# Fitting a Helical Minibinder to the Molybdopterin Synthase Sulfur Carrier Subunit

The target was the molybdopterin synthase sulfur carrier subunit from unclassified Gammaproteobacteria, a small protein whose C-terminal Gly-Gly tail carries sulfur for cofactor synthesis. The site on it was chemically mixed. Phe7, Ala75 and Leu77 offered a greasy strand surface, Ile61 and Val63 a second nonpolar patch, and Pro78 and Val80 a nonpolar stretch near the tail. Among them stood charged residues: Arg11, Lys54 and Lys59 were positive, Glu60 and Glu73 negative. A binder therefore had to bury oil and satisfy charge side by side.

Target sequence: MIKLVFFASLREELGCGSLEIEFNQPLRLSALIKQLEKKKGNHWGKVLASESVKIAINKEIVVNDELLSDGCEVAFLPPVTGG

The starting binder was a 94-residue helical minibinder that faced this site with its second and third helices.

Starting binder sequence: SPEERREAEEILRRLAKVREGYKRQYERFKGALSPKGKEHARKARQATRNAASAIVRLRHYAREASPEELPYYLEVFRRTLRKLEKDLKELEAQ

Predicted starting complex, target first:
């Protein structure tokens, strides 16, 4: 399982504070966002793929399209001042 | 809490200090001709940008975060700070 956490304005905009997804095989951050877009709709894809949203894996901010590990936590941190 | 706000300010202060450290490394190596010196300058410039981004975000989150969210943000930026500080020491040793 991968744990997803959505903070502040992201939680409000998506109507979701957290979500767990199955870990079936190695998955990159970009592929995760595409899966969420397919399951939740285009709004989720647009919000989460914005360059103003930062991503932390296991509470460490990442800047690359990291490969996710089973049991990791992915936090989406909201934009500051609109970007 | 007041304690968490004080910690945010300490992390911000240290992020500013480490950012200045990376800026000095960039200034020392930005004209380097060797591949190693050029890579040194590239790393220093990127780390300066990363520290600047962390400062802006932590300052915003510390002001706006709910009491529930603030501890999470502090842990994220505490880890960011410690990594930036460690990497600066390693860069300076090269």
């Amino acid at each position: 399982m991968i744990k997803l956490v959505f903070f502040a304005s992201l939680r409000e905009e998506l109507g979701c504070g957290s979500l767990e997804i199955e870990f079936n095989q190695p998955l990159r951050l970009s592929a995760l966002i595409k899966q969420l877009e397919k399951k939740k709709g285009n709004h989720w894809g647009k919000v989460l793929a914005s360059e103003s949203v930062k991503i932390a894996i296991n509470k460490e901010i990442v800047v690359n399209d990291e490969l996710l590990s089973d049991g990791c936590e992915v936090a989406f941190l909201p934009p500051v001042t609109g970007g | 809490s007041p304690e968490e706000r004080r910690e945010a300010e300490e992390i911000l202060r240290r992020l500013a200090k480490v950012r200045e450290g990376y800026k000095r490394q960039y200034e020392r190596f930005k004209g380097a001709l060797s591949p190693k010196g050029k890579e040194h300058a590239r790393k220093a410039r990127q780390a300066t940008r990363n520290a600047a981004s962390a400062i802006v975000r932590l300052r915003h989150y510390a002001r706006e975060a709910s009491p529930e969210e603030l501890p999470y943000y502090l842990e994220v930026f505490r880890r960011t700070l410690r990594k930036l500080e460690k990497d600066l020491k390693e860069l300076e040793a090269q």

Both the structures and the binding effects below were computed, by scoring interfaces that a model had generated; nothing was measured. Each step altered the incumbent, the best design so far, and the substitutions were kept only if the prediction improved.

## Step 1: R57T/V76S

On helix 2, the binder's Arg57 hydrogen-bonded to the backbone of the target's Ser52 and Pro78 and lay against Lys54 and Val80. On helix 3, Val76 packed against Lys59 and Ile61. The substitutions put threonine and serine there.

Predicted effect on affinity, R57T/V76S: strongly detrimental. The starting design remained the incumbent. The model gave no reliable placement for the variant, so its new contacts could not be read. Both new side chains were smaller, and lost reach and lost nonpolar surface may each have contributed.

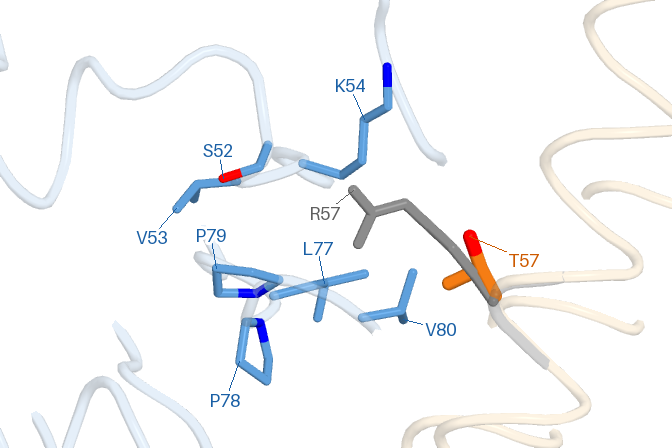
The R57T substitution laid onto the earlier design's pose, with the old side chain in gray, the new one in orange and the target's Ser52, Val53, Lys54, Leu77, Pro78, Pro79 and Val80 in blue. The close-ups each come from a single predicted structure, whose polar contacts are dashed; the text counts only contacts that most of the models share.

## Step 2: H60L/Y73T

His60, on helix 2, rested on the target's Val80. Tyr73, on helix 3, covered Phe7 and Leu77. Leucine replaced the first and threonine the second.

According to the prediction, the H60L/Y73T variant bound the target worse than the incumbent, which stayed in place. Again the modelled pose was too uncertain to show what the new residues touched. One plausible cause was the loss of tyrosine's aromatic ring beside Phe7 and Leu77, though the pairing left leucine's share unknown.

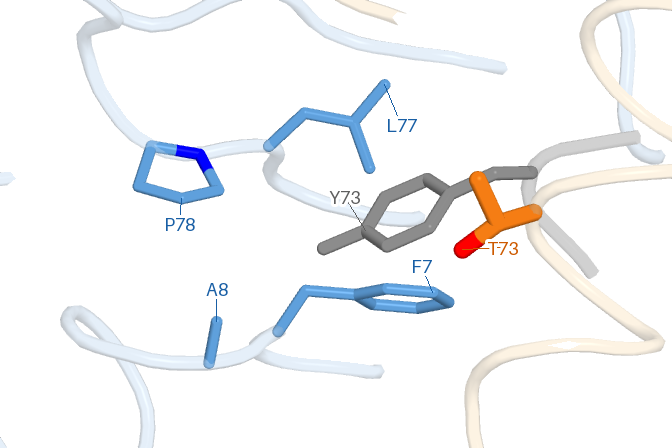
The Y73T substitution beside the target's Phe7, Ala8, Leu77 and Pro78.

## Step 3: Y61V/R79D

Tyr61 of helix 2 packed against the target's Leu77, Pro78 and Val80 and hydrogen-bonded to the backbone of Pro78. Arg79 of helix 3 hydrogen-bonded to the backbone of Asn58 and lay along Lys59. They became valine and aspartate.

Bearing the Y61V/R79D substitutions, the binder was predicted to bind the target far less strongly, and the incumbent was unchanged. No dependable pose emerged. Valine has no hydroxyl with which to replace tyrosine's hydrogen bond, which may have been part of the cost; the effect of aspartate could not be separated from it.

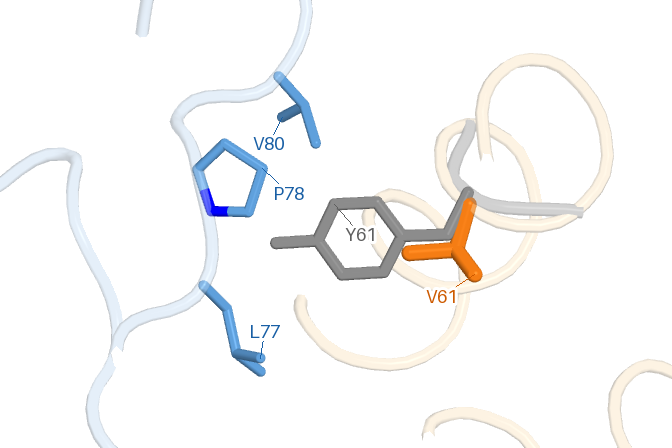
The Y61V substitution laid onto the earlier design's pose, near the target's Leu77, Pro78 and Val80.

## Step 4: F77V/T80M

Both positions were on helix 3, facing the target's Ile61. Phe77 packed against that isoleucine, while Thr80 made only marginal contact with it. Valine and methionine took their places.

The binder was altered by F77V/T80M, and its grip on the target was predicted to be loosened as a result. The incumbent stood. Neither new side chain held a stable contact with the target. Elsewhere, Arg57 lost its hydrogen bond to the Ser52 backbone and Tyr61 its packing on Pro78. Valine's smaller, non-aromatic side chain probably covered Ile61 less well, but the two substitutions were not tested apart.

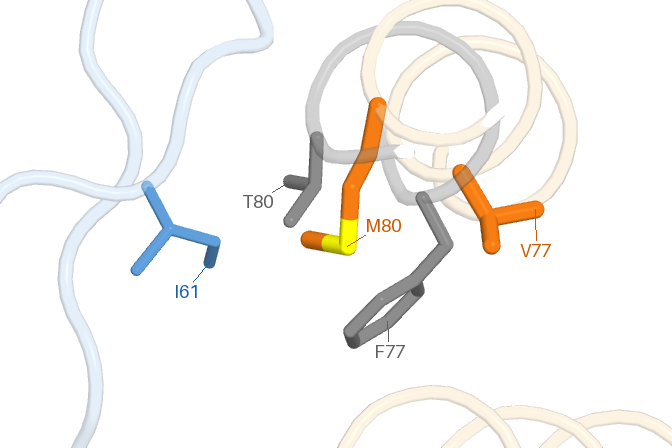
The F77V and T80M substitutions around the target's Ile61.

## Step 5: A54L

Ala54, on helix 2, had no lasting contact with the target. This single substitution lengthened it to leucine.

Relative to the incumbent, A54L was predicted to be highly beneficial for binding the target. It was carried forward as the new incumbent. Leu54 now packed against Ile61. Nearby, Thr80 also packed there and hydrogen-bonded to the Ile61 backbone, and Lys83 settled against Glu60. The likely reason was simple: a larger nonpolar side chain met a nonpolar residue that alanine had been too short to reach.

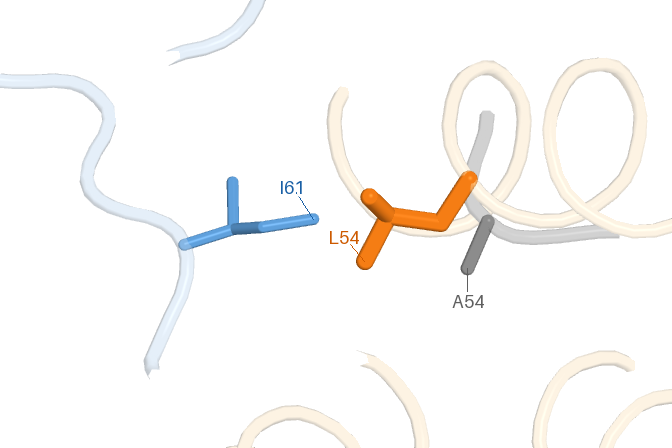
The A54L substitution and the target's Ile61.

## Step 6: H40F/H60G

His40, on helix 2, had no stable contact with the target, whereas His60, farther along the same helix, packed against Val80. Phenylalanine and glycine replaced them.

H40F/H60G was predicted to render the binder more potent at binding the target, and both substitutions were carried forward. Phe40 still made no lasting contact, and Gly60 only grazed Val80. Gln46 gained packing on Val63 and a hydrogen bond to Asn64, and Leu54 now also touched Lys54. Against that, Arg57 lost Val80, Tyr61 lost Leu77, and Arg79 lost its bond to the Asn58 backbone. These mixed changes did not show which substitution helped, or why.

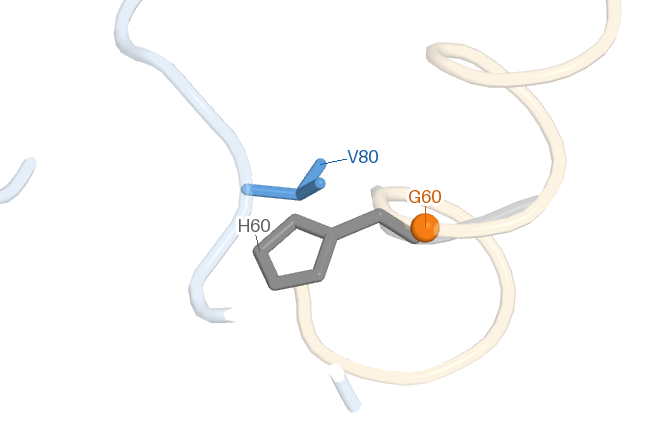
The H60G substitution near the target's Val80.

## Step 7: R79Y

In the new incumbent, Arg79 lay against the target's Lys59 despite their like charges. Tyrosine replaced it.

Predicted effect on affinity, R79Y: strongly detrimental. The incumbent was retained. Tyr79 packed against Glu60 instead, and Tyr72 lost its packing on Glu73. Relieving the repulsion with Lys59 evidently did not compensate; the loss of arginine's long side chain from Lys59 may have mattered more.

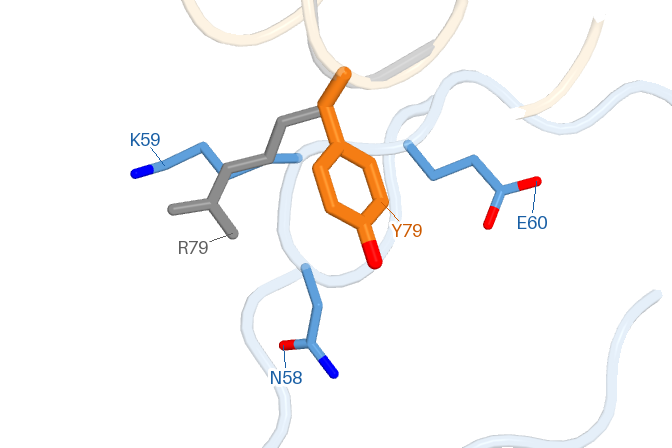
The R79Y substitution with the target's Asn58, Lys59 and Glu60.

## Step 8: N50W/E75L

Asn50 of helix 2 packed against the target's Val63, and Glu75 of helix 3 against Lys59. The substitutions introduced tryptophan and leucine.

According to the prediction, the N50W/E75L variant bound the target much worse than the incumbent, so it was set aside. Trp50 touched Lys54, Ile61 and Val63, more than asparagine had, and Leu75 still packed on Lys59. Gln46, however, lost both Val63 and Asn64. Leucine also removed a negative charge beside a lysine, a possible penalty that the joint test could not isolate.

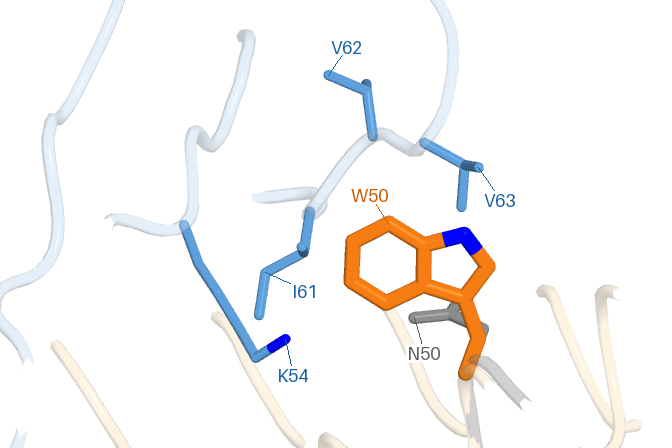
The N50W substitution among the target's Lys54, Ile61, Val62 and Val63.

## Step 9: G60Y

Gly60 only brushed the target's Val80. Tyrosine was placed there alone.

Bearing the G60Y substitution, the binder was predicted to bind the target less strongly, and glycine stayed. Yet Tyr60 packed on Val80 and hydrogen-bonded to Thr81, while Arg57 regained Val80 and Tyr61 exchanged Val80 for Leu77. Leu54 lost its contact with Lys54. The contact changes did not account for the result.

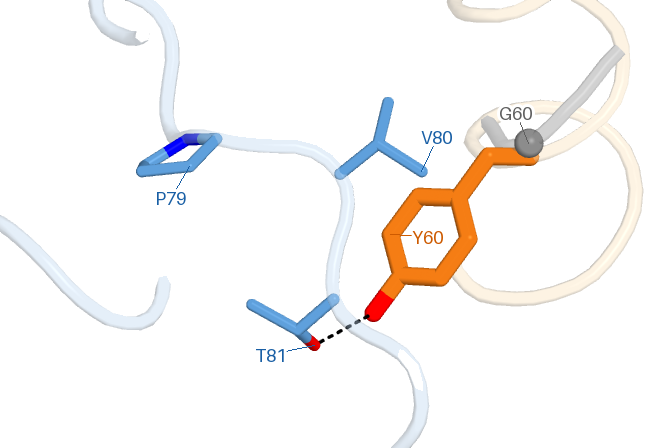
The G60Y substitution near the target's Pro79, Val80 and Thr81.

## Step 10: R57Y/G60H

Arg57 hydrogen-bonded to the backbone of the target's Ser52 and Pro78 and packed on Lys54, a residue of like charge. Gly60 barely met Val80. Tyrosine and histidine were substituted.

The binder was altered by R57Y/G60H, but its grip on the target was predicted to be kept about as it was. The incumbent was not replaced. Tyr57 kept the Ser52 backbone bond and packed on Lys54 and Val80; His60 also packed on Val80. Leu54 lost Lys54, and Glu64 its bond to Thr81. Gains and losses may have balanced.

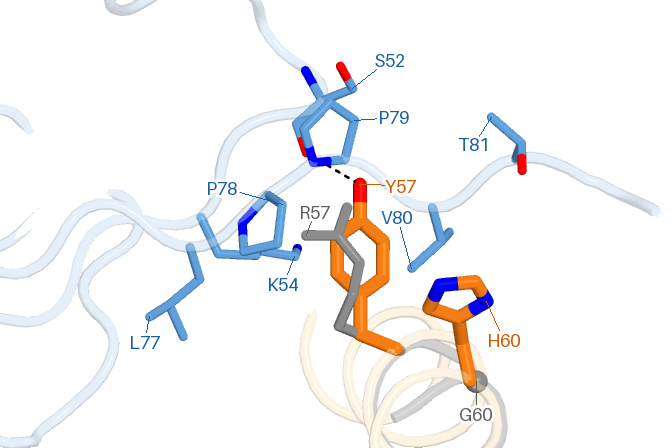
The R57Y and G60H substitutions with the target's Ser52, Lys54, Leu77, Pro78, Pro79, Val80 and Thr81.

## Step 11: Q46M/L54V

Gln46 packed on the target's Val63 and hydrogen-bonded to Asn64. Leu54 covered Lys54 and Ile61. Methionine and valine replaced them.

Relative to the incumbent, Q46M/L54V was predicted to be detrimental to binding the target, and it was not adopted. Met46 found no stable contact, and Val54 only skimmed its two former neighbors. Valine's shorter side chain probably filled the space by Ile61 less fully, though methionine's inability to replace glutamine's hydrogen bond may also have counted.

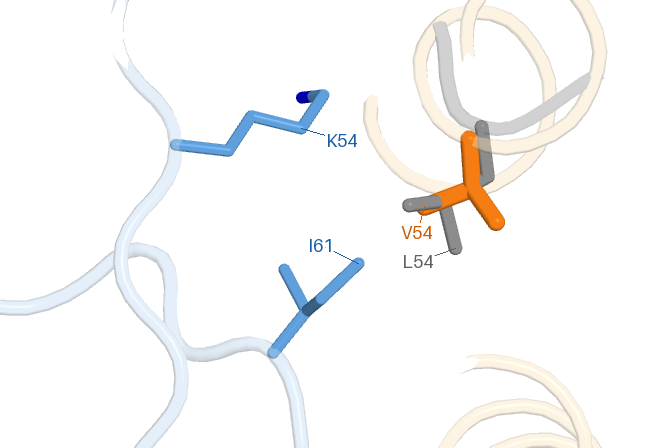
The L54V substitution beside the target's Lys54 and Ile61.

## Step 12: E69D/V76I

Glu69, on helix 3, packed on the target's Phe7 and Ala8 and hydrogen-bonded to the Ala8 backbone. Val76 packed on Ala56, Lys59 and Ile61. Each was exchanged for a close relative, aspartate and isoleucine.

E69D/V76I was predicted to render the binder neither appreciably more nor less potent at binding the target. The incumbent stayed. Asp69 gave up the old contacts but formed a salt bridge with Arg11; Ile76 kept its neighbors and added Leu77. Tyr72 lost Glu73 and Ala75 packing. Keeping the acidic and nonpolar characters may explain the tolerance.

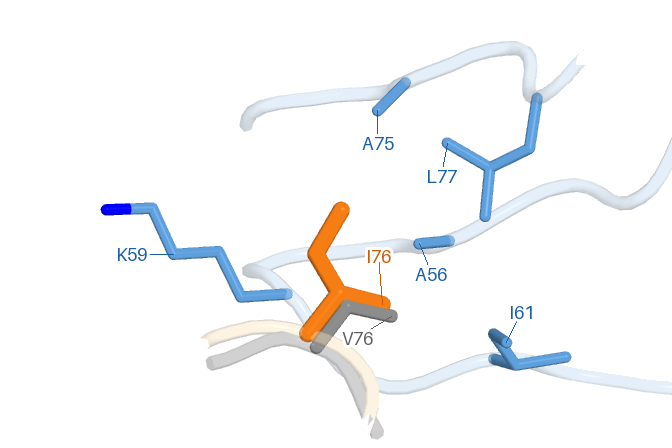
The V76I substitution among the target's Ala56, Lys59, Ile61, Ala75 and Leu77.

## Step 13: S53I/T80N

Ser53, on helix 2, hydrogen-bonded to the target's Lys54. Thr80 packed on Ile61 and bonded to its backbone. Isoleucine and asparagine were introduced.

Predicted effect on affinity, S53I/T80N: strongly detrimental. The incumbent held. Ile53 scarcely met Lys54, whereas Asn80 bonded to the Lys59 and Ile61 backbones and packed on Glu60 and Ile61. Gln46 and Asn50 lost their contacts with the target. Isoleucine could not replace serine's hydrogen bond, one likely part of a joint effect.

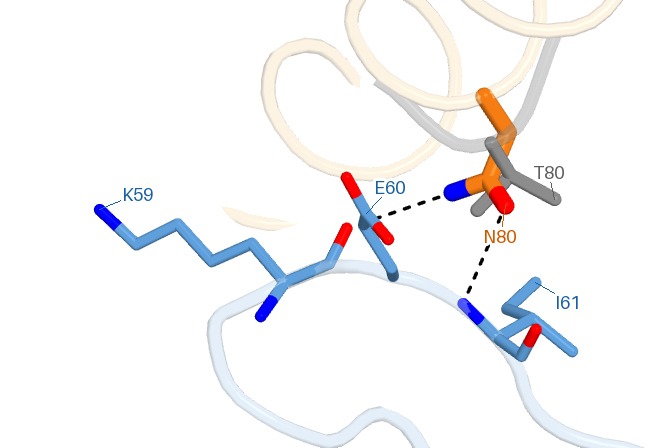
The T80N substitution with the target's Lys59, Glu60 and Ile61.

## Step 14: R57H/Y61L

Arg57 still held the Ser52 and Pro78 backbones and packed on the target's Lys54. Tyr61 bonded to the Pro78 backbone and packed on Pro78 and Val80. Histidine and leucine replaced them.

According to the prediction, the R57H/Y61L variant bound the target about as well as the incumbent, which was kept. His57 packed on Lys54 and Val80 and bonded to the Pro78 backbone, while Leu61 retained both packing partners. Leu54 lost Lys54. The preserved nonpolar cover at position 61 may have offset its missing hydrogen bond.

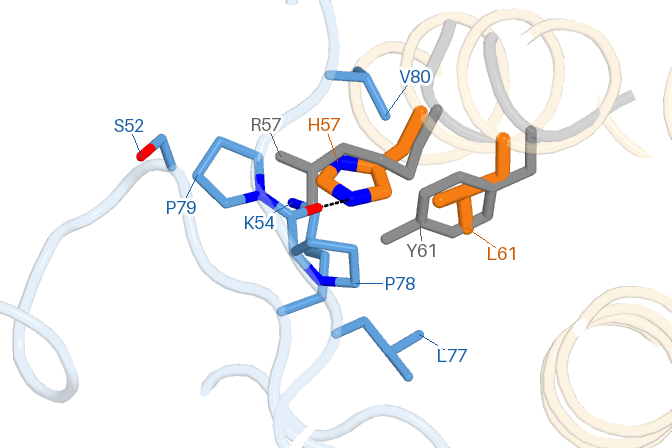
The R57H and Y61L substitutions around the target's Ser52, Lys54, Leu77, Pro78, Pro79 and Val80.

## Step 15: F77L

Phe77 packed against the target's Ile61. Here leucine replaced it alone.

Bearing the F77L substitution, the binder was predicted to bind the target far less strongly, and phenylalanine remained. Leu77 made no lasting contact with the target. Gln46 and Asn50 also lost theirs, though Tyr61 gained the target's own Leu77. Leucine is nonpolar too, so the missing aromatic ring was the likelier problem.

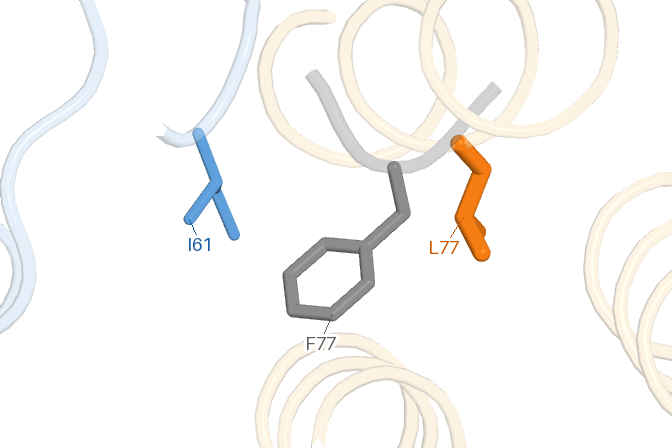
The F77L substitution facing the target's Ile61.

## Step 16: S53W

Ser53 hydrogen-bonded to the target's Lys54. Tryptophan was substituted on its own.

The binder was altered by S53W, and its grip on the target was predicted to be loosened. Serine was retained. Trp53 packed on Lys54 without the hydrogen bond, Gln46 lost Val63 and Asn64, and Leu54 lost Lys54. The much larger side chain may have disturbed its neighbors.

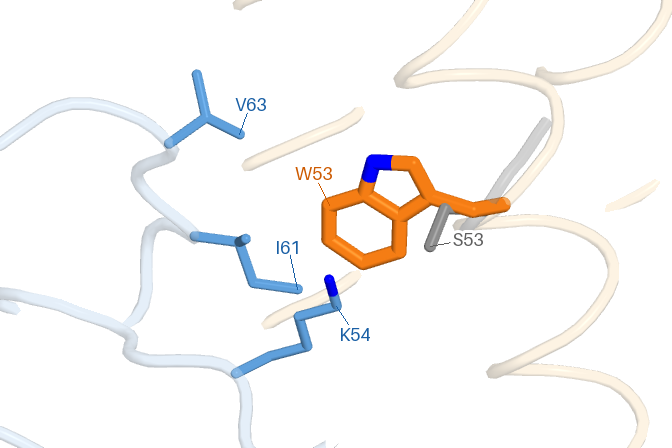
The S53W substitution near the target's Lys54, Ile61 and Val63.

## Step 17: E69M

Glu69 packed on the target's Phe7 and Ala8 and hydrogen-bonded to the Ala8 backbone. Methionine replaced it.

Relative to the incumbent, E69M was predicted to be strongly detrimental to binding the target, and it was rejected. Met69 kept only the packing on Phe7, and Tyr72 lost Glu73. An uncharged side chain could not replace glutamate's hydrogen bond or its negative charge near Arg11, the probable reason.

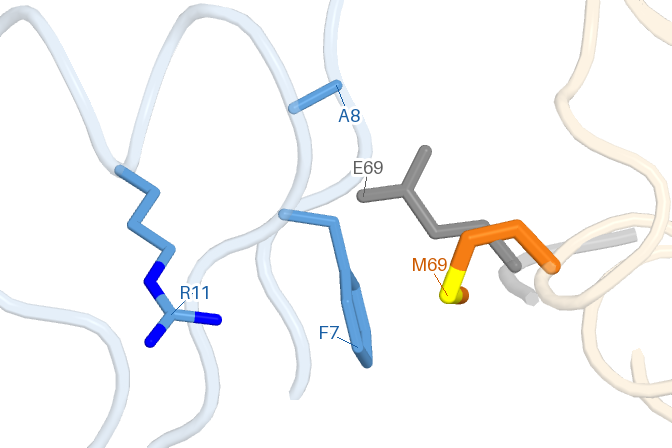
The E69M substitution with the target's Phe7, Ala8 and Arg11.

## The final design

The best design overall was the incumbent from step 6, carrying A54L, H40F and H60G. It was predicted to bind far better than the starting design.

Final binder sequence: SPEERREAEEILRRLAKVREGYKRQYERFKGALSPKGKEFARKARQATRNAASLIVRLRGYAREASPEELPYYLEVFRRTLRKLEKDLKELEAQ

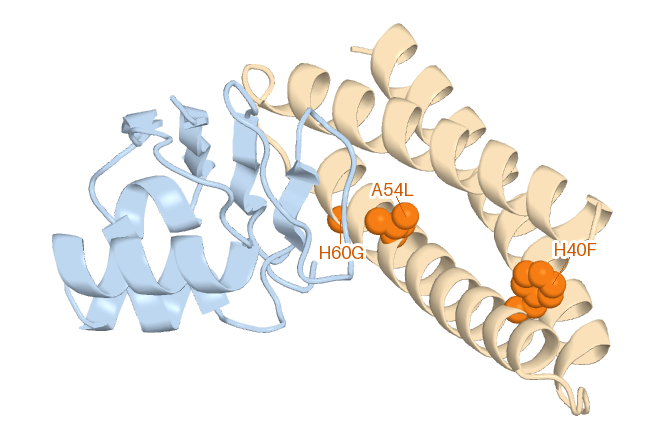
The whole final complex, with the target in pale blue, the binder in pale orange and the side chains that differ from the start as orange spheres.

## What this target wants from a binder

Around the target's Ile61, the predictions favored full nonpolar side chains: leucine at binder position 54 and phenylalanine at 77. Alanine was clearly inferior at 54, and valine fared worse there alongside Q46M. At 77, leucine alone was costly, and valine did poorly alongside T80M.

Near the target's Phe7, Ala8 and Arg11, they favored an acid at position 69. Glutamate served well, methionine did not, and aspartate was tolerated alongside V76I. Beside Lys59, arginine at 79 was favored over tyrosine; aspartate also failed, but together with Y61V. Serine suited position 53, by Lys54, better than tryptophan.

Toward Pro78 and Val80 the picture was looser. Tyrosine or histidine at 57, and leucine at 61, were accepted in paired tests, while threonine at 57 and valine at 61 appeared only in pairs that failed. Glycine at 60 was favored over tyrosine, but its own contribution to the improvement remained unresolved.

The predictions advised against trimming side chains over Ile61, removing the acid near Arg11, or adding bulk merely to gain contacts: G60Y touched more of the target and was still predicted to bind less well.